# An antibody Fv against an ArsR-family regulator

The starting design was an antibody Fv for which prediction found no reliable placement on its target, an ArsR-family DNA-binding transcriptional regulator from Actinomycetes. All structures and binding outcomes described here were computed, and none was measured.

Target sequence: MSEPTHAHPVDPERVAHARSRLPSRDEAAQLTSVLSLMADPTRARVLFALDMVEELCVGDLALALEVNEDAVGYALRLLRTAGLVVKRKQGRVVYYRLADGFPEPLREHCLRQLIALSQAPAPDEG

Starting design: VH: QVQLQQSGAELAKPGASVNLSCKASGYTFTNYRMHWVKQRPGQGLEWIGYINNLYGFTSYNQQFKDKATLTADKSSSTAYMQLSRLTYEDSSVYYCARRPRRMVSPKNYFDVWGTGTTVTVSS VL: DVLMTQIPLSLPVSLGDQASISCRSSQNLELDNGTILLEWYLQKPGQSPKLLIYKGSNRASGVPDRFSGSGSGTDFTLKISRVEAEDLGVYYCFQTFTLTSTFGSGTKLEIK

Predicted structure:
Amino acid sequence: MSEPTHAHPVDPERVAHARSRLPSRDEAAQLTSVLSLMADPTRARVLFALDMVEELCVGDLALALEVNEDAVGYALRLLRTAGLVVKRKQGRVVYYRLADGFPEPLREHCLRQLIALSQAPAPDEG
Amino acid sequence: QVQLQQSGAELAKPGASVNLSCKASGYTFTNYRMHWVKQRPGQGLEWIGYINNLYGFTSYNQQFKDKATLTADKSSSTAYMQLSRLTYEDSSVYYCARRPRRMVSPKNYFDVWGTGTTVTVSS
Amino acid sequence: DVLMTQIPLSLPVSLGDQASISCRSSQNLELDNGTILLEWYLQKPGQSPKLLIYKGSNRASGVPDRFSGSGSGTDFTLKISRVEAEDLGVYYCFQTFTLTSTFGSGTKLEIK
């Protein structure tokens, strides 16, 4: 009375196809590291604001997000260290923008589509 | 094929307003900004401003802040520029040109231009 | 406002000559990651402008390798190693470092 186990691979071509296209463990770790940086409401809202209006200084980000400048400054430091934003100076003002290296396909699909996915459907009243 | 089709020539009197249009085709309008550029006869290019076609954000050259108003209609893929309180100095060719919506895109430059709309202001 | 000064305003050449056009900005155009927000455009008579160089030194697709852009900070140069008849027209530098972008005054490349 033994349960049969399936011989593996069941689908050798599908297994080979997946192995050839999977990200490496290091690539997956880098991806999850970037996603973890965006998984904070302040950091996410900074990224959306900069996508929407192209650049803002720390003070204007703080006004837009309704948070103190220290929180915005910390968020920007983390994002800049990770290569997700860049800055420029104009006189005494420092402006921030999204960096070139920000993943364009992830950005177009993840930021806006993750908000859509996070919204539960309204309950049916019927 | 990507195209920017600009409206036809405009004749106007001093003090009037004109509306210029720039109809986009062959691409997703909301993935781009529309910039507007002035060129007087025999003169150089002057940057007027842009509109972000997705969010409606605008930025203007200070000289044109009270002269030009930029809008975009997503449903018709058309950008508009209204020039108000026209003077003889507004007589020019006006171009529209697109750039990717994101300022730090690897290919963030003017890749497609319209052919221009001539505005003539005379009494 | 970022001021963009081009020199010379007019550049007469013979075909086959090397040409050099200078563009100077009133402030640094380099982001903290090294990206230079400076472009070069050519406008031929009766045509809309056409991109030549972006990010200071990158040639746009289809632009011949006789065109090269260089420079950093506030000083930028466009060089044409051997001028051809199709290169005649007005050259503009353009900055997008600030949201209020600026064209240079233009340099007319013309036959002597």

Binder residues are marked HC (heavy chain) or LC (light chain) and numbered sequentially along each chain, not by an antibody scheme. Unmarked residues belong to the target.

## HC CDR3

The first mutant carried HC p.Arg102Lys, at a position with no assignable contacts in the unplaced starting design. It ranked far better and became the best design so far. HC Lys102 formed a salt bridge with Glu54, lay against Leu98 and Asp100, and shared a backbone hydrogen bond with Gly101, despite the like charge of Arg97 nearby. A cation plausibly suited this acidic patch, but the contacts did not explain lysine's advantage over arginine.

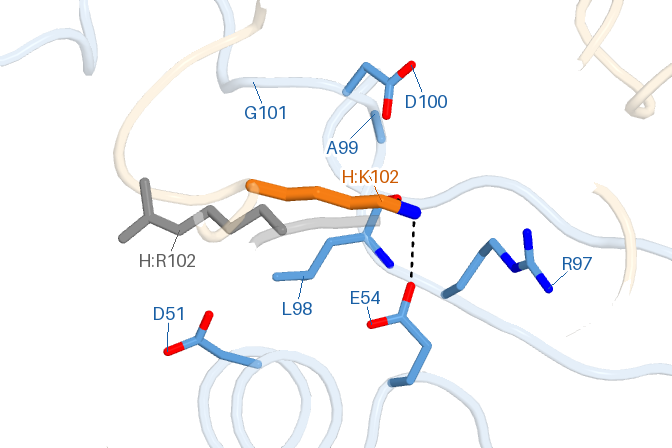
HC p.Arg102Lys near Glu54, Arg97, Leu98, Asp100 and Gly101, with the old side chain gray, the new one orange and target residues blue. In every panel, a dashed line is a polar contact in that particular model; the discussion ignores those that don't recur across predictions.

## The LC loops and neighboring HC positions

HC p.Pro106Leu was combined with LC p.Leu31Ile and p.Asp32Leu. HC Pro106 had rested on Gly101 and LC Leu31 on Val86, while LC Asp32 had paired with Arg80 and hydrogen-bonded to the Lys87 backbone. The set was predicted to be strongly deleterious, leaving no dependable pose. Leucine could not replace the aspartate's salt bridge, which was one possible cause.

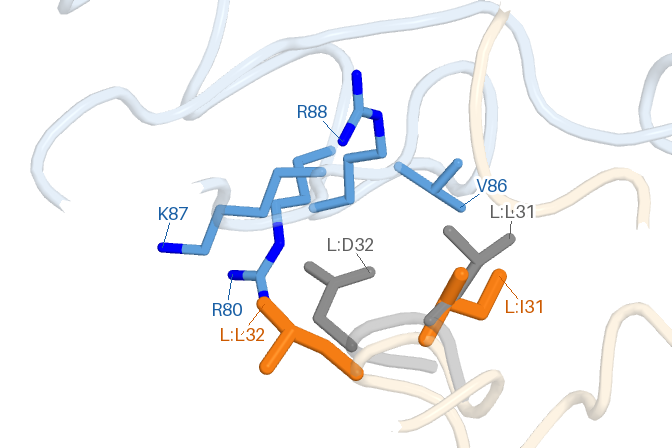
LC p.Asp32Leu and p.Leu31Ile, laid onto the earlier pose, near Arg80, Val86 and Lys87.

HC Phe57 touched Val53, LC Lys55 formed a salt bridge with Asp100, and LC Thr98 grazed Arg88, Gln90 and Arg97. A mutant with HC p.Phe57Tyr, LC p.Lys55Asn and LC p.Thr98Phe ranked far worse and could not be placed reliably. Lost charge pairing or added bulk may have been responsible.

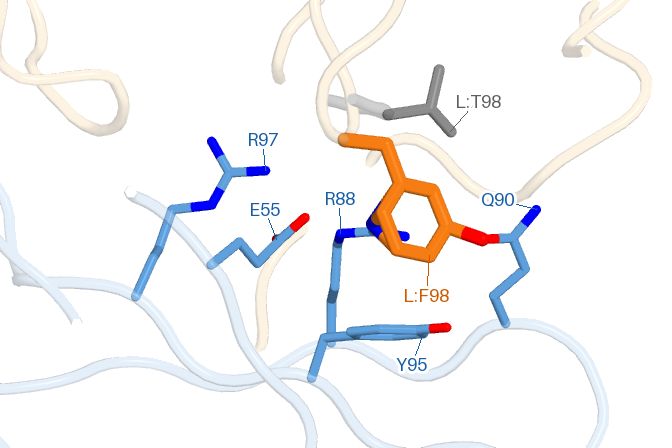
LC p.Thr98Phe near Arg88, Gln90 and Arg97.

HC p.Phe57Met and LC p.Thr98Tyr revisited the Val53 contact and the lightly touching threonine. Predicted affinity decreased sharply, and the pose was again uncertain. Both mutants with a ring at LC 98 had lost their placement, suggesting limited room, although both also altered HC Phe57.

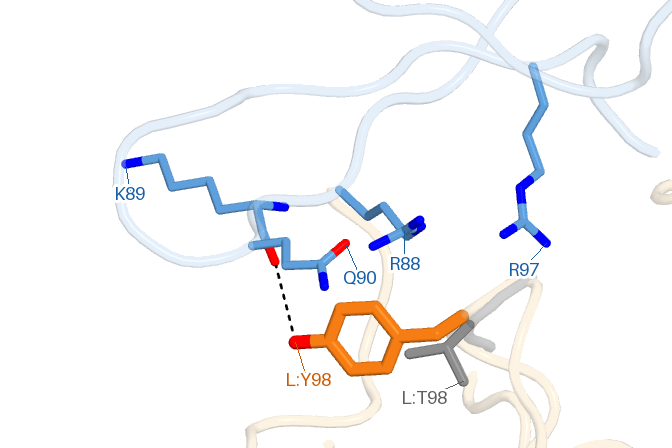
LC p.Thr98Tyr near Arg88, Gln90 and Arg97.

Next, LC p.Leu31Tyr, p.Asp32Lys and p.Lys55Arg changed the partners of Val86, Arg80 and Asp100, respectively. They were predicted to destabilize the complex severely, and no clear pose emerged. In the earlier arrangement, lysine at LC 32 would have faced Arg80 and Lys87, probably a repulsive setting.

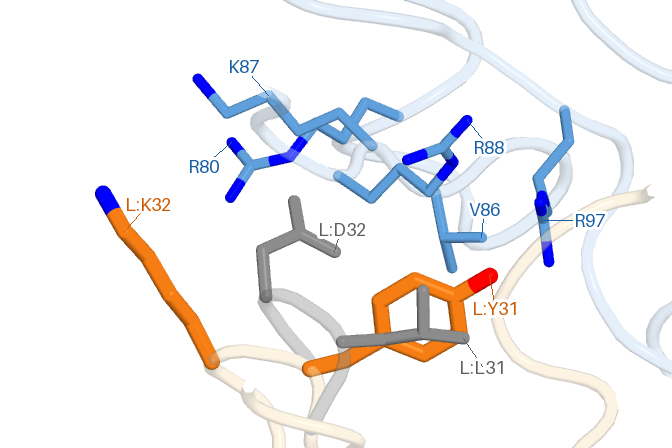
LC p.Leu31Tyr and p.Asp32Lys, laid onto the earlier pose, near Arg80, Val86 and Lys87.

HC p.Phe57Arg, with LC p.Leu31Ile and p.Asp32Ser, replaced the residues meeting Val53, Val86 and Arg80. This mutant ranked far worse, without a trustworthy placement. Burying a charge against valine and removing a salt bridge were both plausible costs.

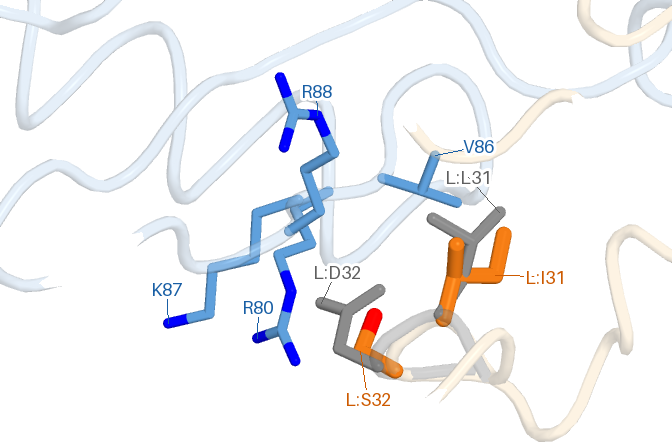
LC p.Asp32Ser and p.Leu31Ile, laid onto the earlier pose, near Arg80, Val86 and Lys87.

## Around Asp51, Glu54 and Asp100

HC p.Lys102Arg restored the original residue opposite Glu54. With it came HC p.Pro106Thr, at the Gly101 contact, and LC p.Leu37Glu, where leucine had brushed Arg97. The combination was predicted to be beneficial and became the best design so far.

HC Arg102 now bridged both Glu54 and Asp100, and HC Met103 and HC Ser105 gained backbone hydrogen bonds to Phe102 and Gly101. HC Thr106 made only slight contact, and LC Glu37 sat near the like-charged Asp100. Because the starting design also had HC Arg102, the threonine, the glutamate or both evidently helped it settle. Removing proline may have let the loop align its backbone with the target's.

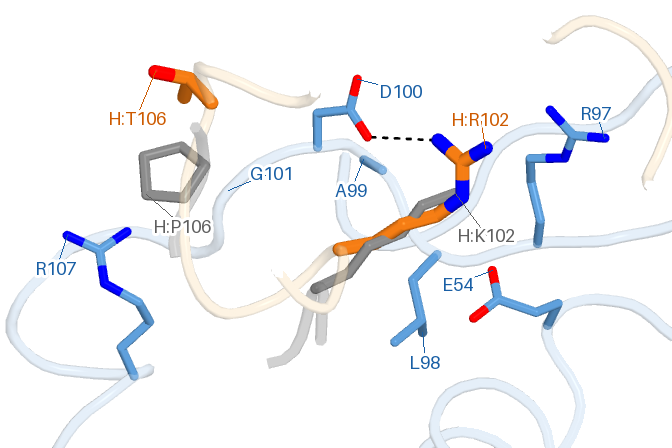
HC p.Lys102Arg and p.Pro106Thr near Glu54, Arg97, Asp100 and Gly101.

HC p.Tyr55Arg replaced a ring that hydrogen-bonded to Asp51 and leaned on Met52, while HC p.Thr106Asp changed a residue skimming Asp100 and Gly101. Predicted affinity decreased. The arginine kept only Met52, the aspartate pressed against Asp100 and Gly101, and HC CDR3 lost backbone bonds to Gly101 and Phe102. Adjacent acids may have displaced the loop.

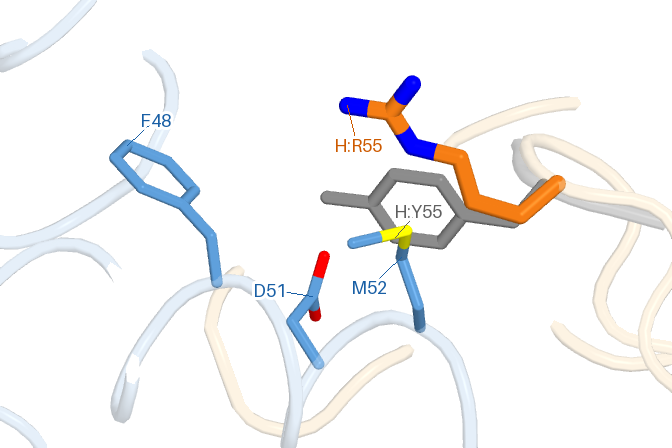
HC p.Tyr55Arg near Phe48, Asp51 and Met52.

HC Asn31 had no persistent target contact, whereas HC Arg101 formed a salt bridge with Asp51. Together, HC p.Asn31Thr and p.Arg101Leu were predicted to be very harmful. Neither new residue engaged the target steadily, and HC Asn52 and HC Met103 also lost hold of Asp51. The arginine had probably anchored this cluster.

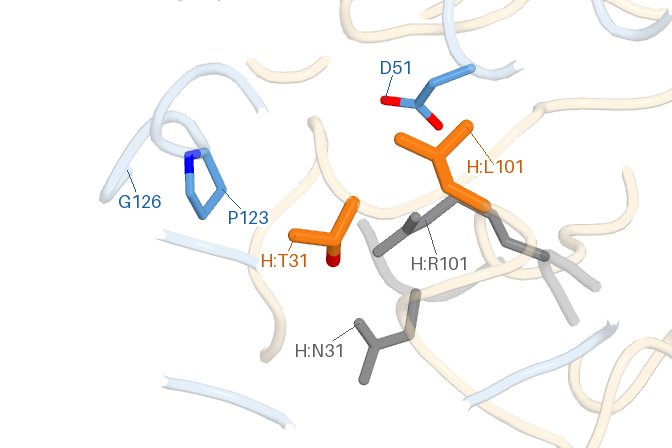
HC p.Arg101Leu and p.Asn31Thr, shown with Asp51, Pro123 and Gly126.

HC p.Arg102Ile removed the partner of Glu54 and Asp100, and LC p.Glu37Gln neutralized the acid near Asp100. The mutant ranked worse. Isoleucine touched Leu98 and Asp100 without salt bridges, glutamine made no lasting contact, and HC CDR3 backbone bonds were lost. Any relief of repulsion apparently failed to compensate.

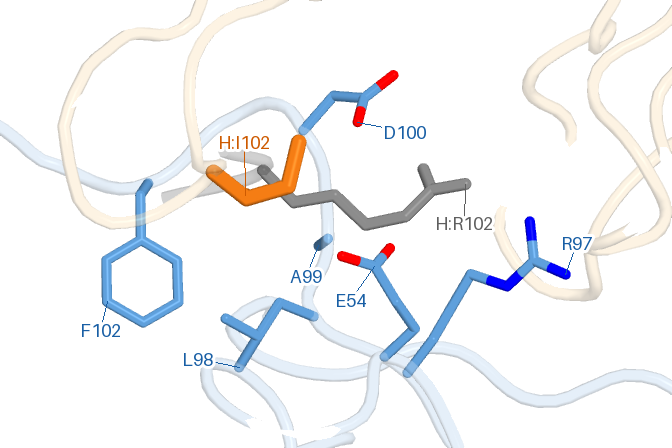
HC p.Arg102Ile near Glu54, Leu98 and Asp100.

Another mutant joined HC p.Arg33Gln, at a salt bridge to Glu54, HC p.Thr106Gly, beside Asp100 and Gly101, and LC p.Asp32Glu, opposite Arg80 and Lys87. It was predicted to destabilize the complex. The glutamate paired with both basic residues but lost the side-chain bond to the Lys87 backbone. Glutamine offered Glu54 only a hydrogen bond, and with glycine, HC CDR3 lost backbone bonds to Gly101 and Phe102. These losses probably outweighed the added salt bridge.

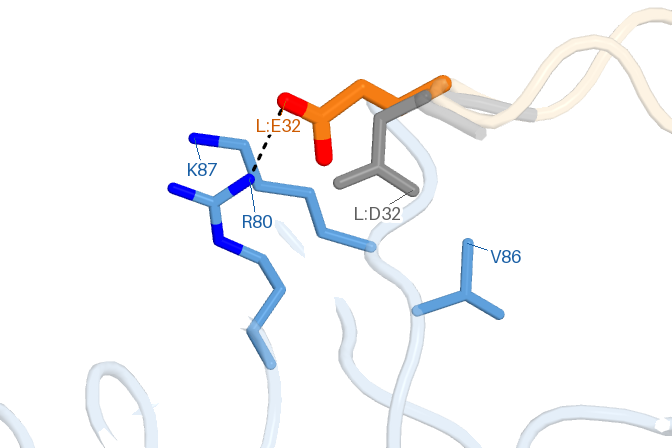
LC p.Asp32Glu near Arg80, Val86 and Lys87.

HC p.Tyr50His, alone, shrank a ring lying against Glu54. It was predicted to be neutral and was not kept. Histidine only grazed Glu54, while HC Leu54 and HC Met103 gained contacts with Gln119 and Ile115. The tyrosine's packing seemed dispensable.

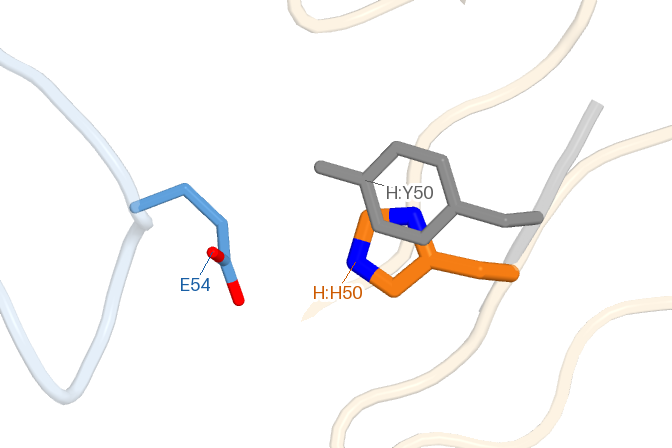
HC p.Tyr50His beside Glu54.

## HC CDR2, HC CDR3 and the LC edge

HC p.Leu54Val and p.Tyr55Arg altered a faint Asp51 contact and the ring on Asp51 and Met52, while LC p.Asp32Tyr replaced the partner of Arg80. The mutant ranked worse. Valine brushed Ser118, and arginine turned toward the backbone of Leu117 and Ala120. The new tyrosine spread across Lys87, Arg88, Lys89 and Val94, but these contacts seemingly could not repay the lost bonds to Asp51 and Arg80.

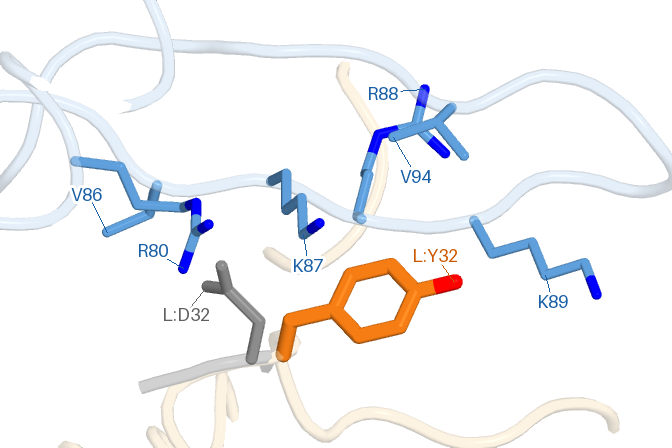
LC p.Asp32Tyr near Arg80, Lys87, Arg88, Lys89 and Val94.

HC p.Arg102Ile, at the bridge to Glu54 and Asp100, was then paired with LC p.Leu31Gly, where leucine lightly met Val86, Lys87, Arg88 and Arg97. Predicted affinity decreased steeply, and the pose shifted. Isoleucine again made only packing contacts, and glycine made no steady ones. The drop exceeded that of the earlier isoleucine mutant, hinting that LC Leu31 helped position the Fv, though the mutants also differed at LC 37.

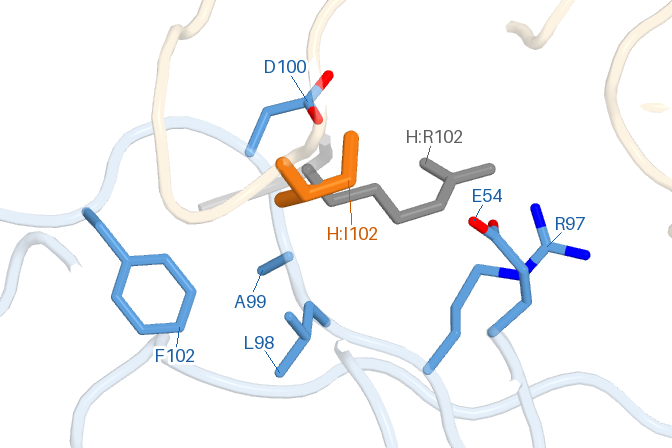
HC p.Arg102Ile near Glu54, Leu98, Asp100 and Phe102.

LC p.Leu31Lys changed that same leucine, and LC p.Glu37Asp shortened the acid near Asp100. The pair was predicted to be deleterious. Aspartate gained a salt bridge with Arg97 but remained close to Asp100. Lysine lay along Val86 and Arg88 with its charge near Arg97, a repulsion that may have outweighed the gain.

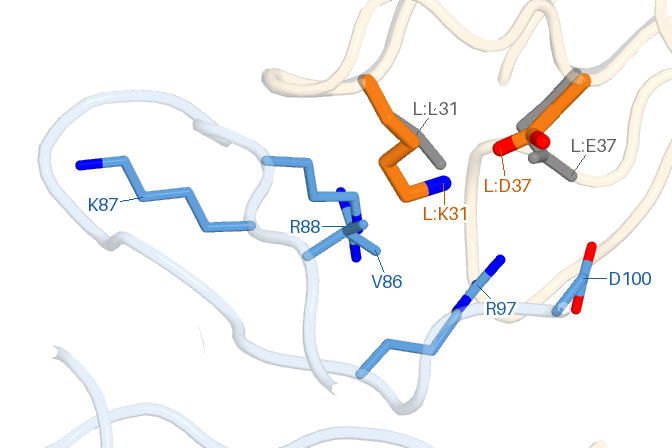
LC p.Leu31Lys and p.Glu37Asp near Val86, Arg88, Arg97 and Asp100.

HC p.Ser105Glu and LC p.Thr96Arg altered residues with backbone-mediated bonds to Gly101 and Arg97, and LC p.Asp32Gly removed the side chain facing Arg80. The result ranked worse, despite new salt bridges from the glutamate to Arg112 and the arginine to Asp100. Glycine kept only its backbone bond to Lys87, and HC Met103 lost Asp51 and its bond to Phe102. The established contacts were apparently worth more than the new ones.

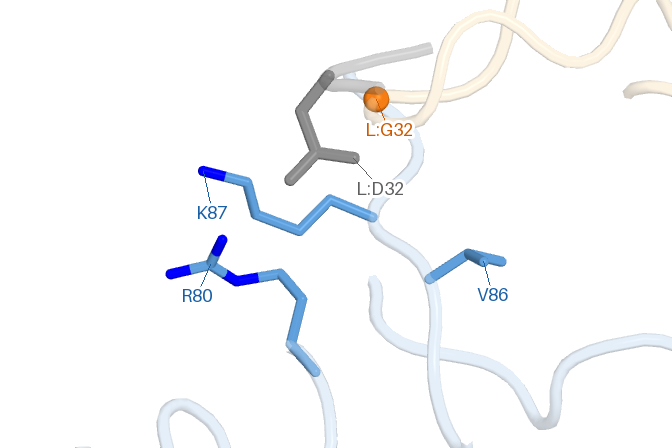
LC p.Asp32Gly near Arg80, Val86 and Lys87.

HC p.Tyr55Trp enlarged the ring on Asp51 and Met52, and LC p.Phe97Leu replaced a residue that lay against Arg88 and bonded through the backbone to Arg88 and Arg97. They were predicted to stabilize the complex, and both were kept. Tryptophan preserved the Asp51 hydrogen bond and Met52 contact while reaching Leu114, Leu117 and Ser118, and HC Leu54 also gained Leu114. LC Leu97 retained the Arg88 packing and the Arg97 bond. Broader coverage of the helix was the likelier benefit, although neither substitution was tested alone.

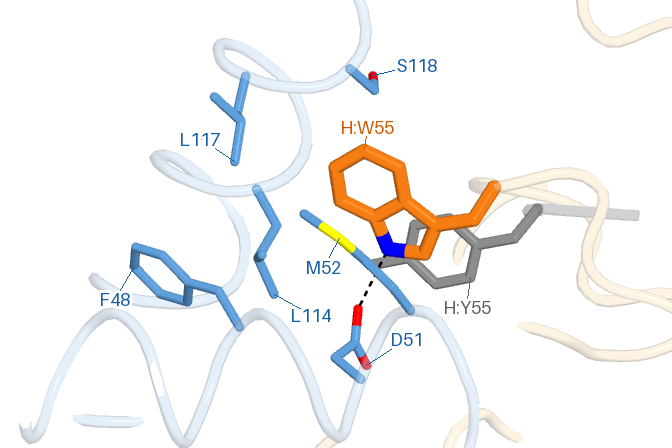
HC p.Tyr55Trp near Asp51, Met52, Leu114, Leu117 and Ser118.

## The whole interface

That mutant was the best overall, ranking far better than the start, with a confidently predicted interface. It retained HC p.Tyr55Trp and p.Pro106Thr, and LC p.Leu37Glu and p.Phe97Leu.

Final design: VH: QVQLQQSGAELAKPGASVNLSCKASGYTFTNYRMHWVKQRPGQGLEWIGYINNLWGFTSYNQQFKDKATLTADKSSSTAYMQLSRLTYEDSSVYYCARRPRRMVSTKNYFDVWGTGTTVTVSS VL: DVLMTQIPLSLPVSLGDQASISCRSSQNLELDNGTIELEWYLQKPGQSPKLLIYKGSNRASGVPDRFSGSGSGTDFTLKISRVEAEDLGVYYCFQTLTLTSTFGSGTKLEIK

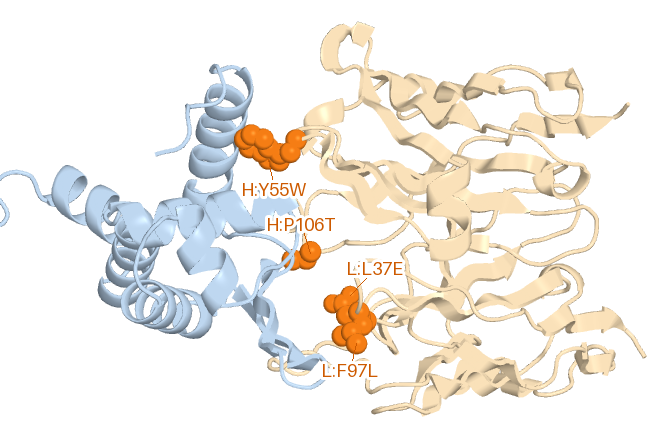
The final complex, with the target pale blue, the binder pale orange and side chains differing from the start as orange spheres.

The predictions favored matching each charged patch of the target. Asp51, Glu54 and Asp100 were met by cations at HC 33, HC 101, HC 102 and LC 55, while aspartate at LC 32 suited Arg80 and the Lys87 backbone. Between these patches, HC CDR3 hydrogen-bonded to the backbone of Gly101 and Phe102, and HC Met103 covered Leu98, Leu111 and Leu114. A large hydrogen-bonding aromatic was favored at HC 55, with phenylalanine at HC 57 against Val53 and leucine at LC 31 against Val86.

The predictions disfavored removing those charges, adding cations at LC 31 or LC 32, and placing arginine at HC 55, aspartate at HC 106 or a ring at LC 98. Most of these judgments rested on combined substitutions, but extra salt bridges repeatedly failed to rescue mutants that disturbed the existing network.